# Side-chain variants of a minibinder against a CheY-like protein

The binder covered a stretch of helices and loops on a CheY-like chemotaxis protein from Tahibacter, a surface of mixed nonpolar and charged residues.

Target sequence: MAGSIPWQGGRTVVVDDNTAAASMLADFLRLIGHDSEVLPISDVTTLARDILARAPDIAFLDLGLAHIDGRDLAATLRAMGCTSHLVAITGYGRPEDMESTRQAGFDQHWTKPLDVDRVERFMASPPRR

Starting minibinder, 63 residues: MKMTKKEKIKEIVRNLLKILFIIENAEEVIEDGKEYPDFTLKEAKKSIKKRLKTIIKLIKEIL

Modelled complex:
Amino acid sequence: MAGSIPWQGGRTVVVDDNTAAASMLADFLRLIGHDSEVLPISDVTTLARDILARAPDIAFLDLGLAHIDGRDLAATLRAMGCTSHLVAITGYGRPEDMESTRQAGFDQHWTKPLDVDRVERFMASPPRR
Amino acid sequence: MKMTKKEKIKEIVRNLLKILFIIENAEEVIEDGKEYPDFTLKEAKKSIKKRLKTIIKLIKEIL
Repeated sequence: MAGSIPWQGGRTVVVDDNTAAASMLADFLRLIGHDSEVLPISDVTTLARDILARAPDIAFLDLGLAHIDGRDLAATLRAMGCTSHLVAITGYGRPEDMESTRQAGFDQHWTKPLDVDRVERFMASPPRR
Repeated sequence: MKMTKKEKIKEIVRNLLKILFIIENAEEVIEDGKEYPDFTLKEAKKSIKKRLKTIIKLIKEIL
């Protein structure tokens, strides 16, 4: 569409307690031209504030964080006025979980292992939140 | 049959992400005694070795 502005690089954050997986996704995002930061995991409120402070275009949030439910994080973010595009990431995706992630405020629900072609295509266009 | 350099790099990343996921599942099996359908430590080891061989081959093709 002639009205779309080419995306020259989005600001992203990644939250996953599997630090190697988080780093690999962040490195891949940087490789394809986007800013990426892996955030440390804390309680829901602190993490939500950390995400909001960065004002990312996209946040990749693992649902299976050890001490917090990623759905609670998304709901908290939306209640705090977050407009970022939220991507839920899950290890073993169950079909019924897709509705609960949407209800919590996620825009996308992806299963591990992440499909790098899907990531690249998704990042090629600015998300509309 | 010929992959571009970009396609090879993406395939390397794909295999690394799969290895990391396999390791994550293996840790749950070892530490928590969990069992998953279609997952054993023996098959996890075999899969990791196969993917590492693929990665090494692709790196050699880029060099």

All structures and binding outcomes here came from computation, and none was measured. Each variant was built on the best design so far, called the template, and compared with it. All mutated positions lay in the binder's first helix, except loop position 36.

## 1. K10H and N25Y

Binder Lys10 touched target Phe28 and formed salt bridges with Asp117 and Glu120, while binder Asn25 touched target Tyr92. The variant's predicted affinity came out behind the template's. The binder sat differently, with His10 against target Leu31 and Tyr25 against target Pro113. The lost salt bridges may have mattered, but neither mutation was tested alone.

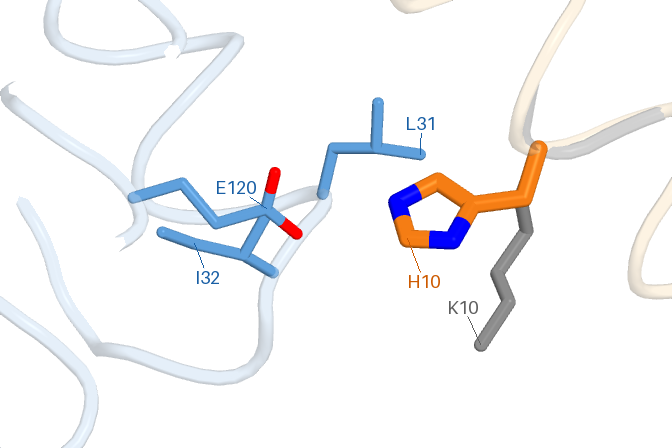
K10H near target Leu31, Ile32 and Glu120, with the old binder laid onto the new pose (old side chain gray, new orange, target residues blue). Throughout, dashed lines are the polar contacts of just the one model drawn; some don't hold up in repeat predictions, and the text doesn't count them.

## 2. K10L and R14F

Along with Lys10, this variant replaced binder Arg14, which paired with target Asp115 and Asp117 and touched Val116. It showed sharply reduced binding in the prediction. No reliable pose emerged, plausibly because the target's acidic patch had lost two positive partners.

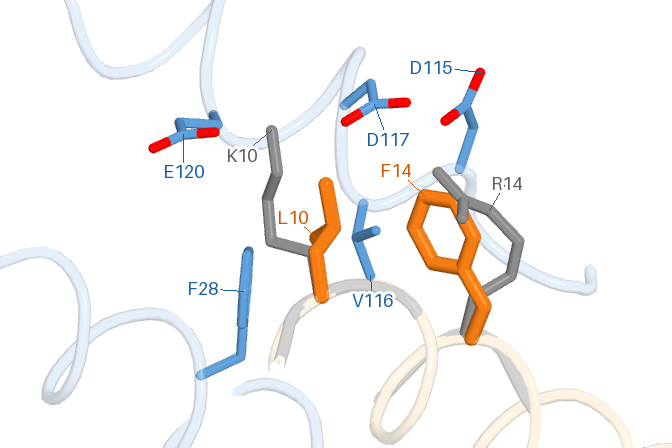
R14F and K10L laid onto the template's pose, near target Phe28, Asp115, Asp117 and Glu120.

## 3. V13T and E24Q

Binder Val13 rested on target Met24, Phe28 and Val116. Binder Glu24 hydrogen-bonded to target Asn18 and paired with Lys112. The computed outcome was a decline in binding. The binder's placement was uncertain, and either a hydroxyl among nonpolar neighbours or the missing charge could have been responsible.

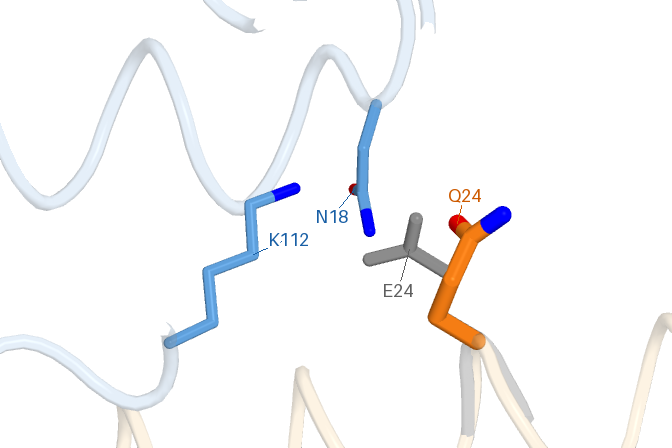
E24Q laid onto the template's pose, near target Asn18 and Lys112.

## 4. N25V

Binder Asn25 lay against target Tyr92. With valine there, modelled binding improved. The pose shifted, and Val25 met target Lys112 and Pro113, whose hydrocarbon portions probably suited a small nonpolar group. Binder Arg14 gained a salt bridge to target Glu120, while binder Lys6 and Lys10 each lost one, so the effect reached along the helix. N25V was carried forward.

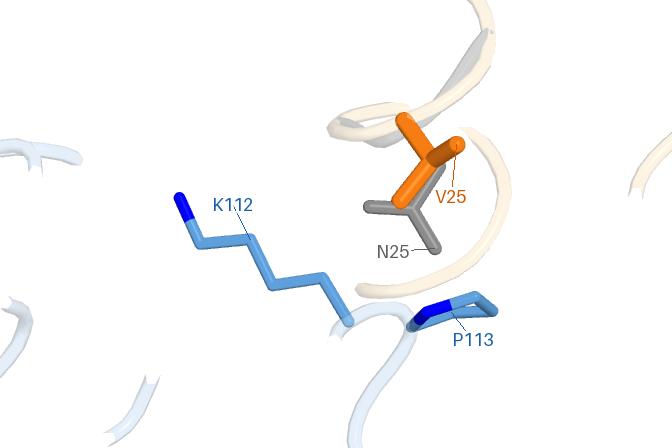
N25V near target Lys112 and Pro113, with the old binder laid onto the new pose.

## 5. L17K

Binder Leu17 sat among target Met24, Leu25, Phe28 and Val116. In silico, L17K lowered affinity greatly. The binder found no dependable position, likely because burying a charge in this hydrophobic patch was costly.

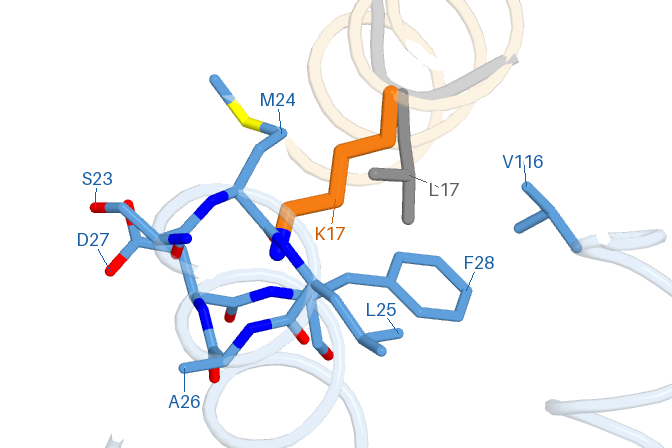
L17K laid onto the template's pose, near target Met24, Leu25, Phe28 and Val116.

## 6. K18H and V25D

Binder Lys18 touched target Val116 and paired with Asp117, while binder Val25 covered target Lys112 and Pro113. Predicted affinity fell far behind the template's. The pose was too uncertain to interpret, though aspartate may have fitted poorly where valine had made nonpolar contact.

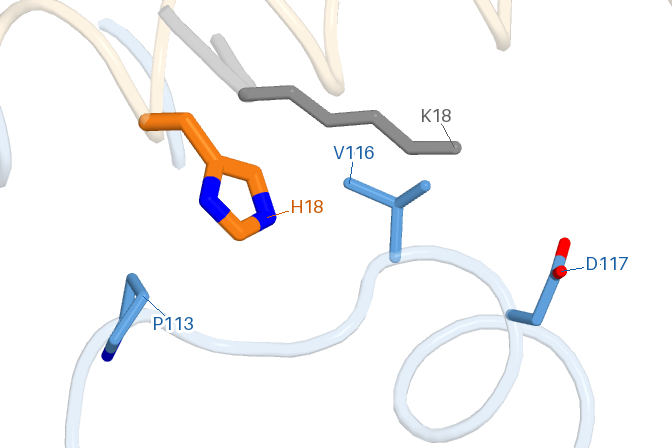
K18H near target Pro113, Val116 and Asp117.

## 7. F21I and Y36M

Binder Phe21 contacted target Ala21, Leu25, Leu114 and Val116, and binder Tyr36 met target Gly91 and Lys112. The variant showed much weaker computed binding. No trustworthy complex was obtained. Losing either aromatic ring could have left surface poorly covered.

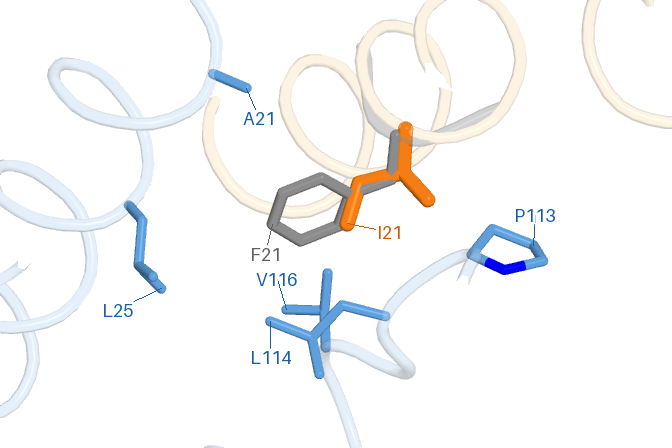
F21I laid onto the template's pose, near target Ala21, Leu25, Leu114 and Val116.

## 8. K18Q and I22L

Binder Lys18 touched target Val116 and paired with Asp117, while binder Ile22 only grazed target Pro113. The predicted outcome was an improvement in binding. Gln18 gave up the salt bridge but hydrogen-bonded to the backbone of target Leu114 and Val116, and binder Leu22 settled against target Pro113. An amide can both donate and accept hydrogen bonds, which suits exposed backbone, but either mutation could explain the gain. Both entered the template.

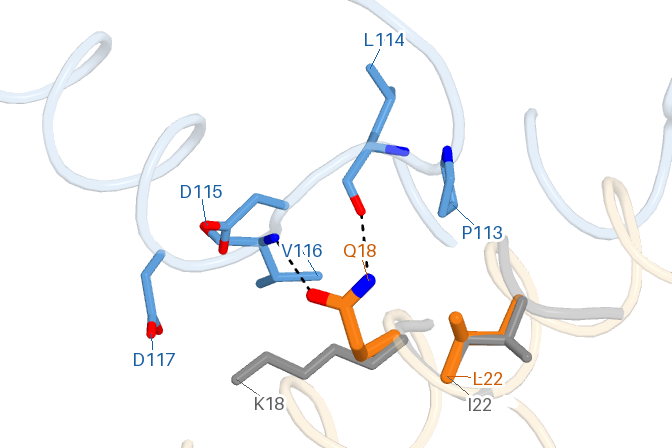
K18Q and I22L near target Pro113, Leu114, Val116 and Asp117.

## 9. F21W

Binder Phe21 now touched target Ala21, Leu114 and Val116. The takeaway for F21W was that modelled binding improved. Trp21 kept target Leu114 and Val116 and reached Leu25 and Val119, suggesting that the larger ring filled this hydrophobic site better. Binder Ile9 and Val13 also gained contacts. F21W was kept.

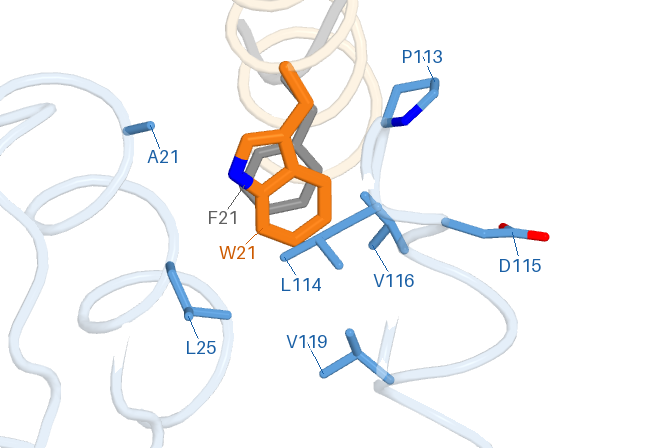
F21W near target Ala21, Leu25, Leu114, Val116 and Val119.

## 10. E24L and Y36M

Binder Glu24 bonded with target Asn18 and Lys112, though it lay near the like charges of Asp16 and Asp62. Binder Tyr36 rested on target Gly91 and Tyr92. In silico, the pair lowered affinity steeply. In a shifted pose, Leu24 met target Ala20, Ala21 and Met24, and binder Met36 scarcely reached target Tyr92. Relief from repulsion apparently did not repay the lost polar bonds or ring contacts.

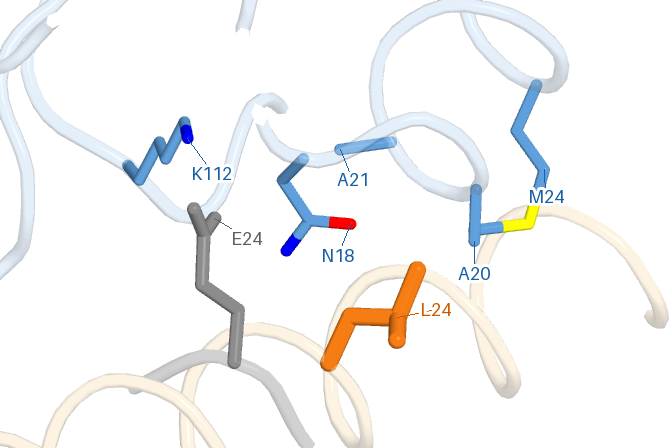
E24L near target Asn18, Ala20, Ala21, Met24 and Lys112.

## 11. R14K and Q18K

Binder Arg14 touched target Phe28 and Val116 and paired with Asp117 and Glu120. Binder Gln18 bonded to the target backbone at Leu114 and Val116. The variant's expected affinity came out far behind. Lys14 kept arginine's partners, while Lys18 kept the Leu114 bond but exchanged target Val116 for Pro113. That exchange and a few contacts lost elsewhere only partly explained so large a drop.

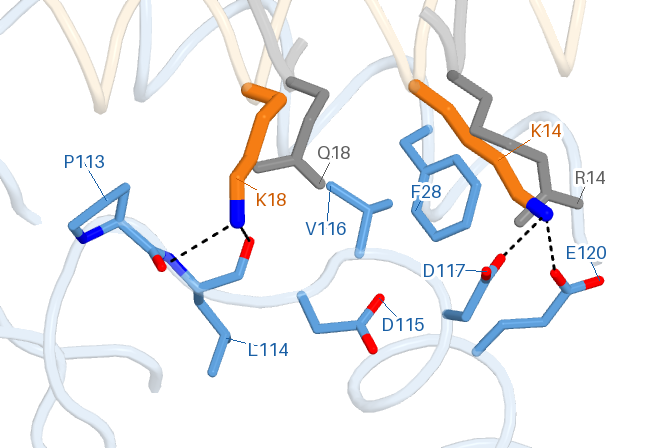
R14K and Q18K near target Phe28, Leu114, Val116, Asp117 and Glu120.

## 12. R14E

Binder Arg14 bridged target Asp117 and Glu120. The R14E variant showed greatly reduced predicted binding. Glu14 still touched target Val116 but lay close to Asp115 and Asp117, so repulsion had probably replaced attraction.

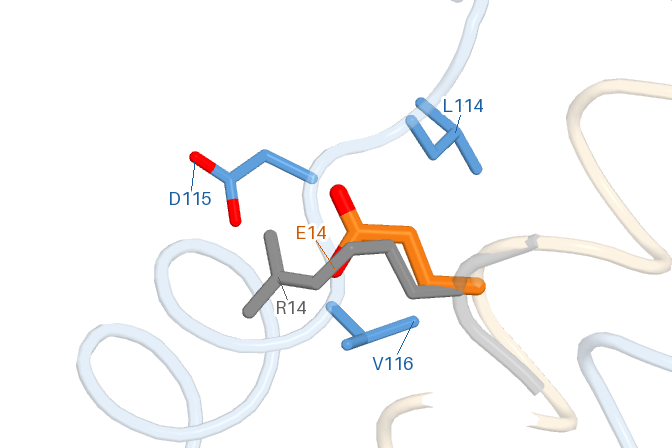
R14E near target Leu114, Asp115 and Val116, with the old binder laid onto the new pose.

## 13. E28A

Binder Glu28 formed a salt bridge with target Lys112. The computed outcome was essentially no change in binding, and the template stayed. Ala28 made no consistent target contact. The bridge seemed dispensable, perhaps because binder Glu24 also paired with that lysine.

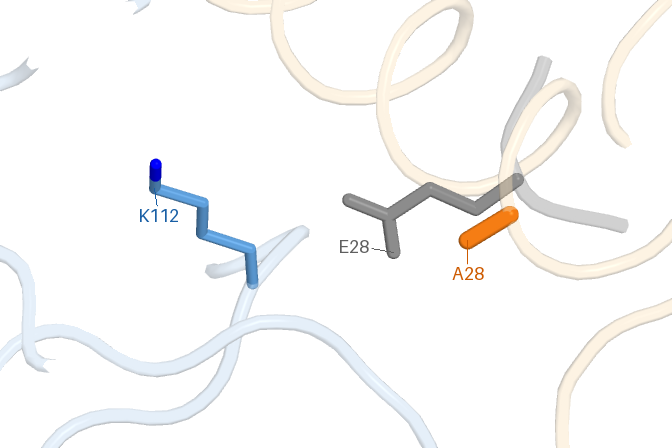
E28A near target Lys112.

## 14. V13I

Binder Val13 fitted against target Met24, Asp27, Phe28 and Leu31. With isoleucine, modelled binding deteriorated badly. Ile13 kept all but Asp27, yet binder Arg14 and Leu17 lost target Phe28, and binder Ile9 lost target Leu31. The extra carbon may have propped the helix away from the surface.

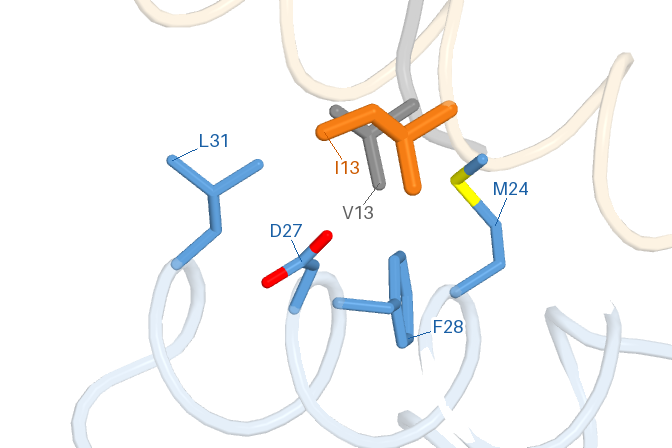
V13I near target Met24, Asp27, Phe28 and Leu31.

## 15. W21F and V25N

Binder Trp21 contacted target Leu25, Leu114, Val116 and Val119, and binder Val25 met target Lys112 and Pro113. In silico, restoring both starting residues cut affinity sharply. Phe21 fell short of target Leu25 and Val119, while binder Asn25 offered a polar group to valine's former partners. This agreed with the earlier single mutations at both positions.

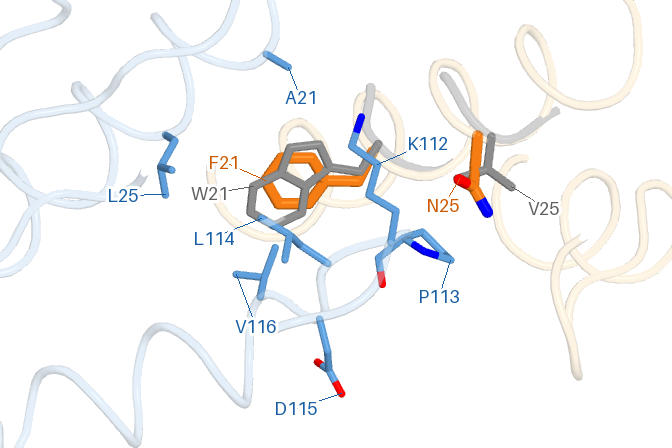
W21F and V25N near target Leu25, Lys112, Pro113, Leu114 and Val116.

## 16. L17E

Binder Leu17 was surrounded by target Ala21, Met24, Leu25, Phe28 and Val116. Predicted affinity for L17E came out far behind the template's. As with lysine, no reliable pose emerged, suggesting that this site disfavored charge of either sign.

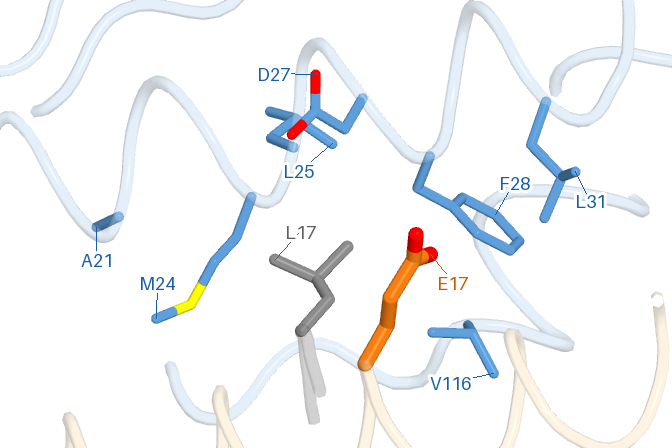
L17E near target Ala21, Met24, Leu25, Phe28 and Val116.

## The best design

Variant 9, carrying K18Q, I22L, F21W and N25V, ranked best. Its predicted binding was far better than the starting design's, and its interface was modelled with confidence.

Final sequence: MKMTKKEKIKEIVRNLLQILWLIEVAEEVIEDGKEYPDFTLKEAKKSIKKRLKTIIKLIKEIL

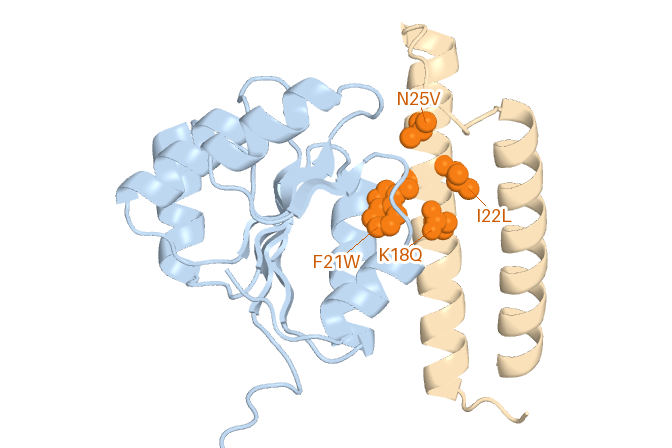
The final complex, with the target pale blue, the binder pale orange and side chains that differ from the start as orange spheres.

## What the target wants

The predictions favored a helix with a closely fitted hydrophobic face: valine at binder position 13 against target Met24 and Phe28, leucine at 17 in the central patch, and tryptophan at 21 reaching target Leu25 and Val119. A small nonpolar residue at 25 suited target Pro113. Glutamine at 18, bonding to the target backbone, and leucine at 22 were favored as a pair.

Around this face, the predictions favored complementary charge, most clearly arginine at binder position 14 opposite target Asp117 and Glu120. Binder Lys10, Glu24 and Tyr36 also seemed worth keeping, though they were changed only in double mutants, whereas Glu28 was optional. The clearest things to avoid were charge at 17, an acid at 14, extra bulk at 13, and a smaller ring at 21 combined with a polar residue at 25.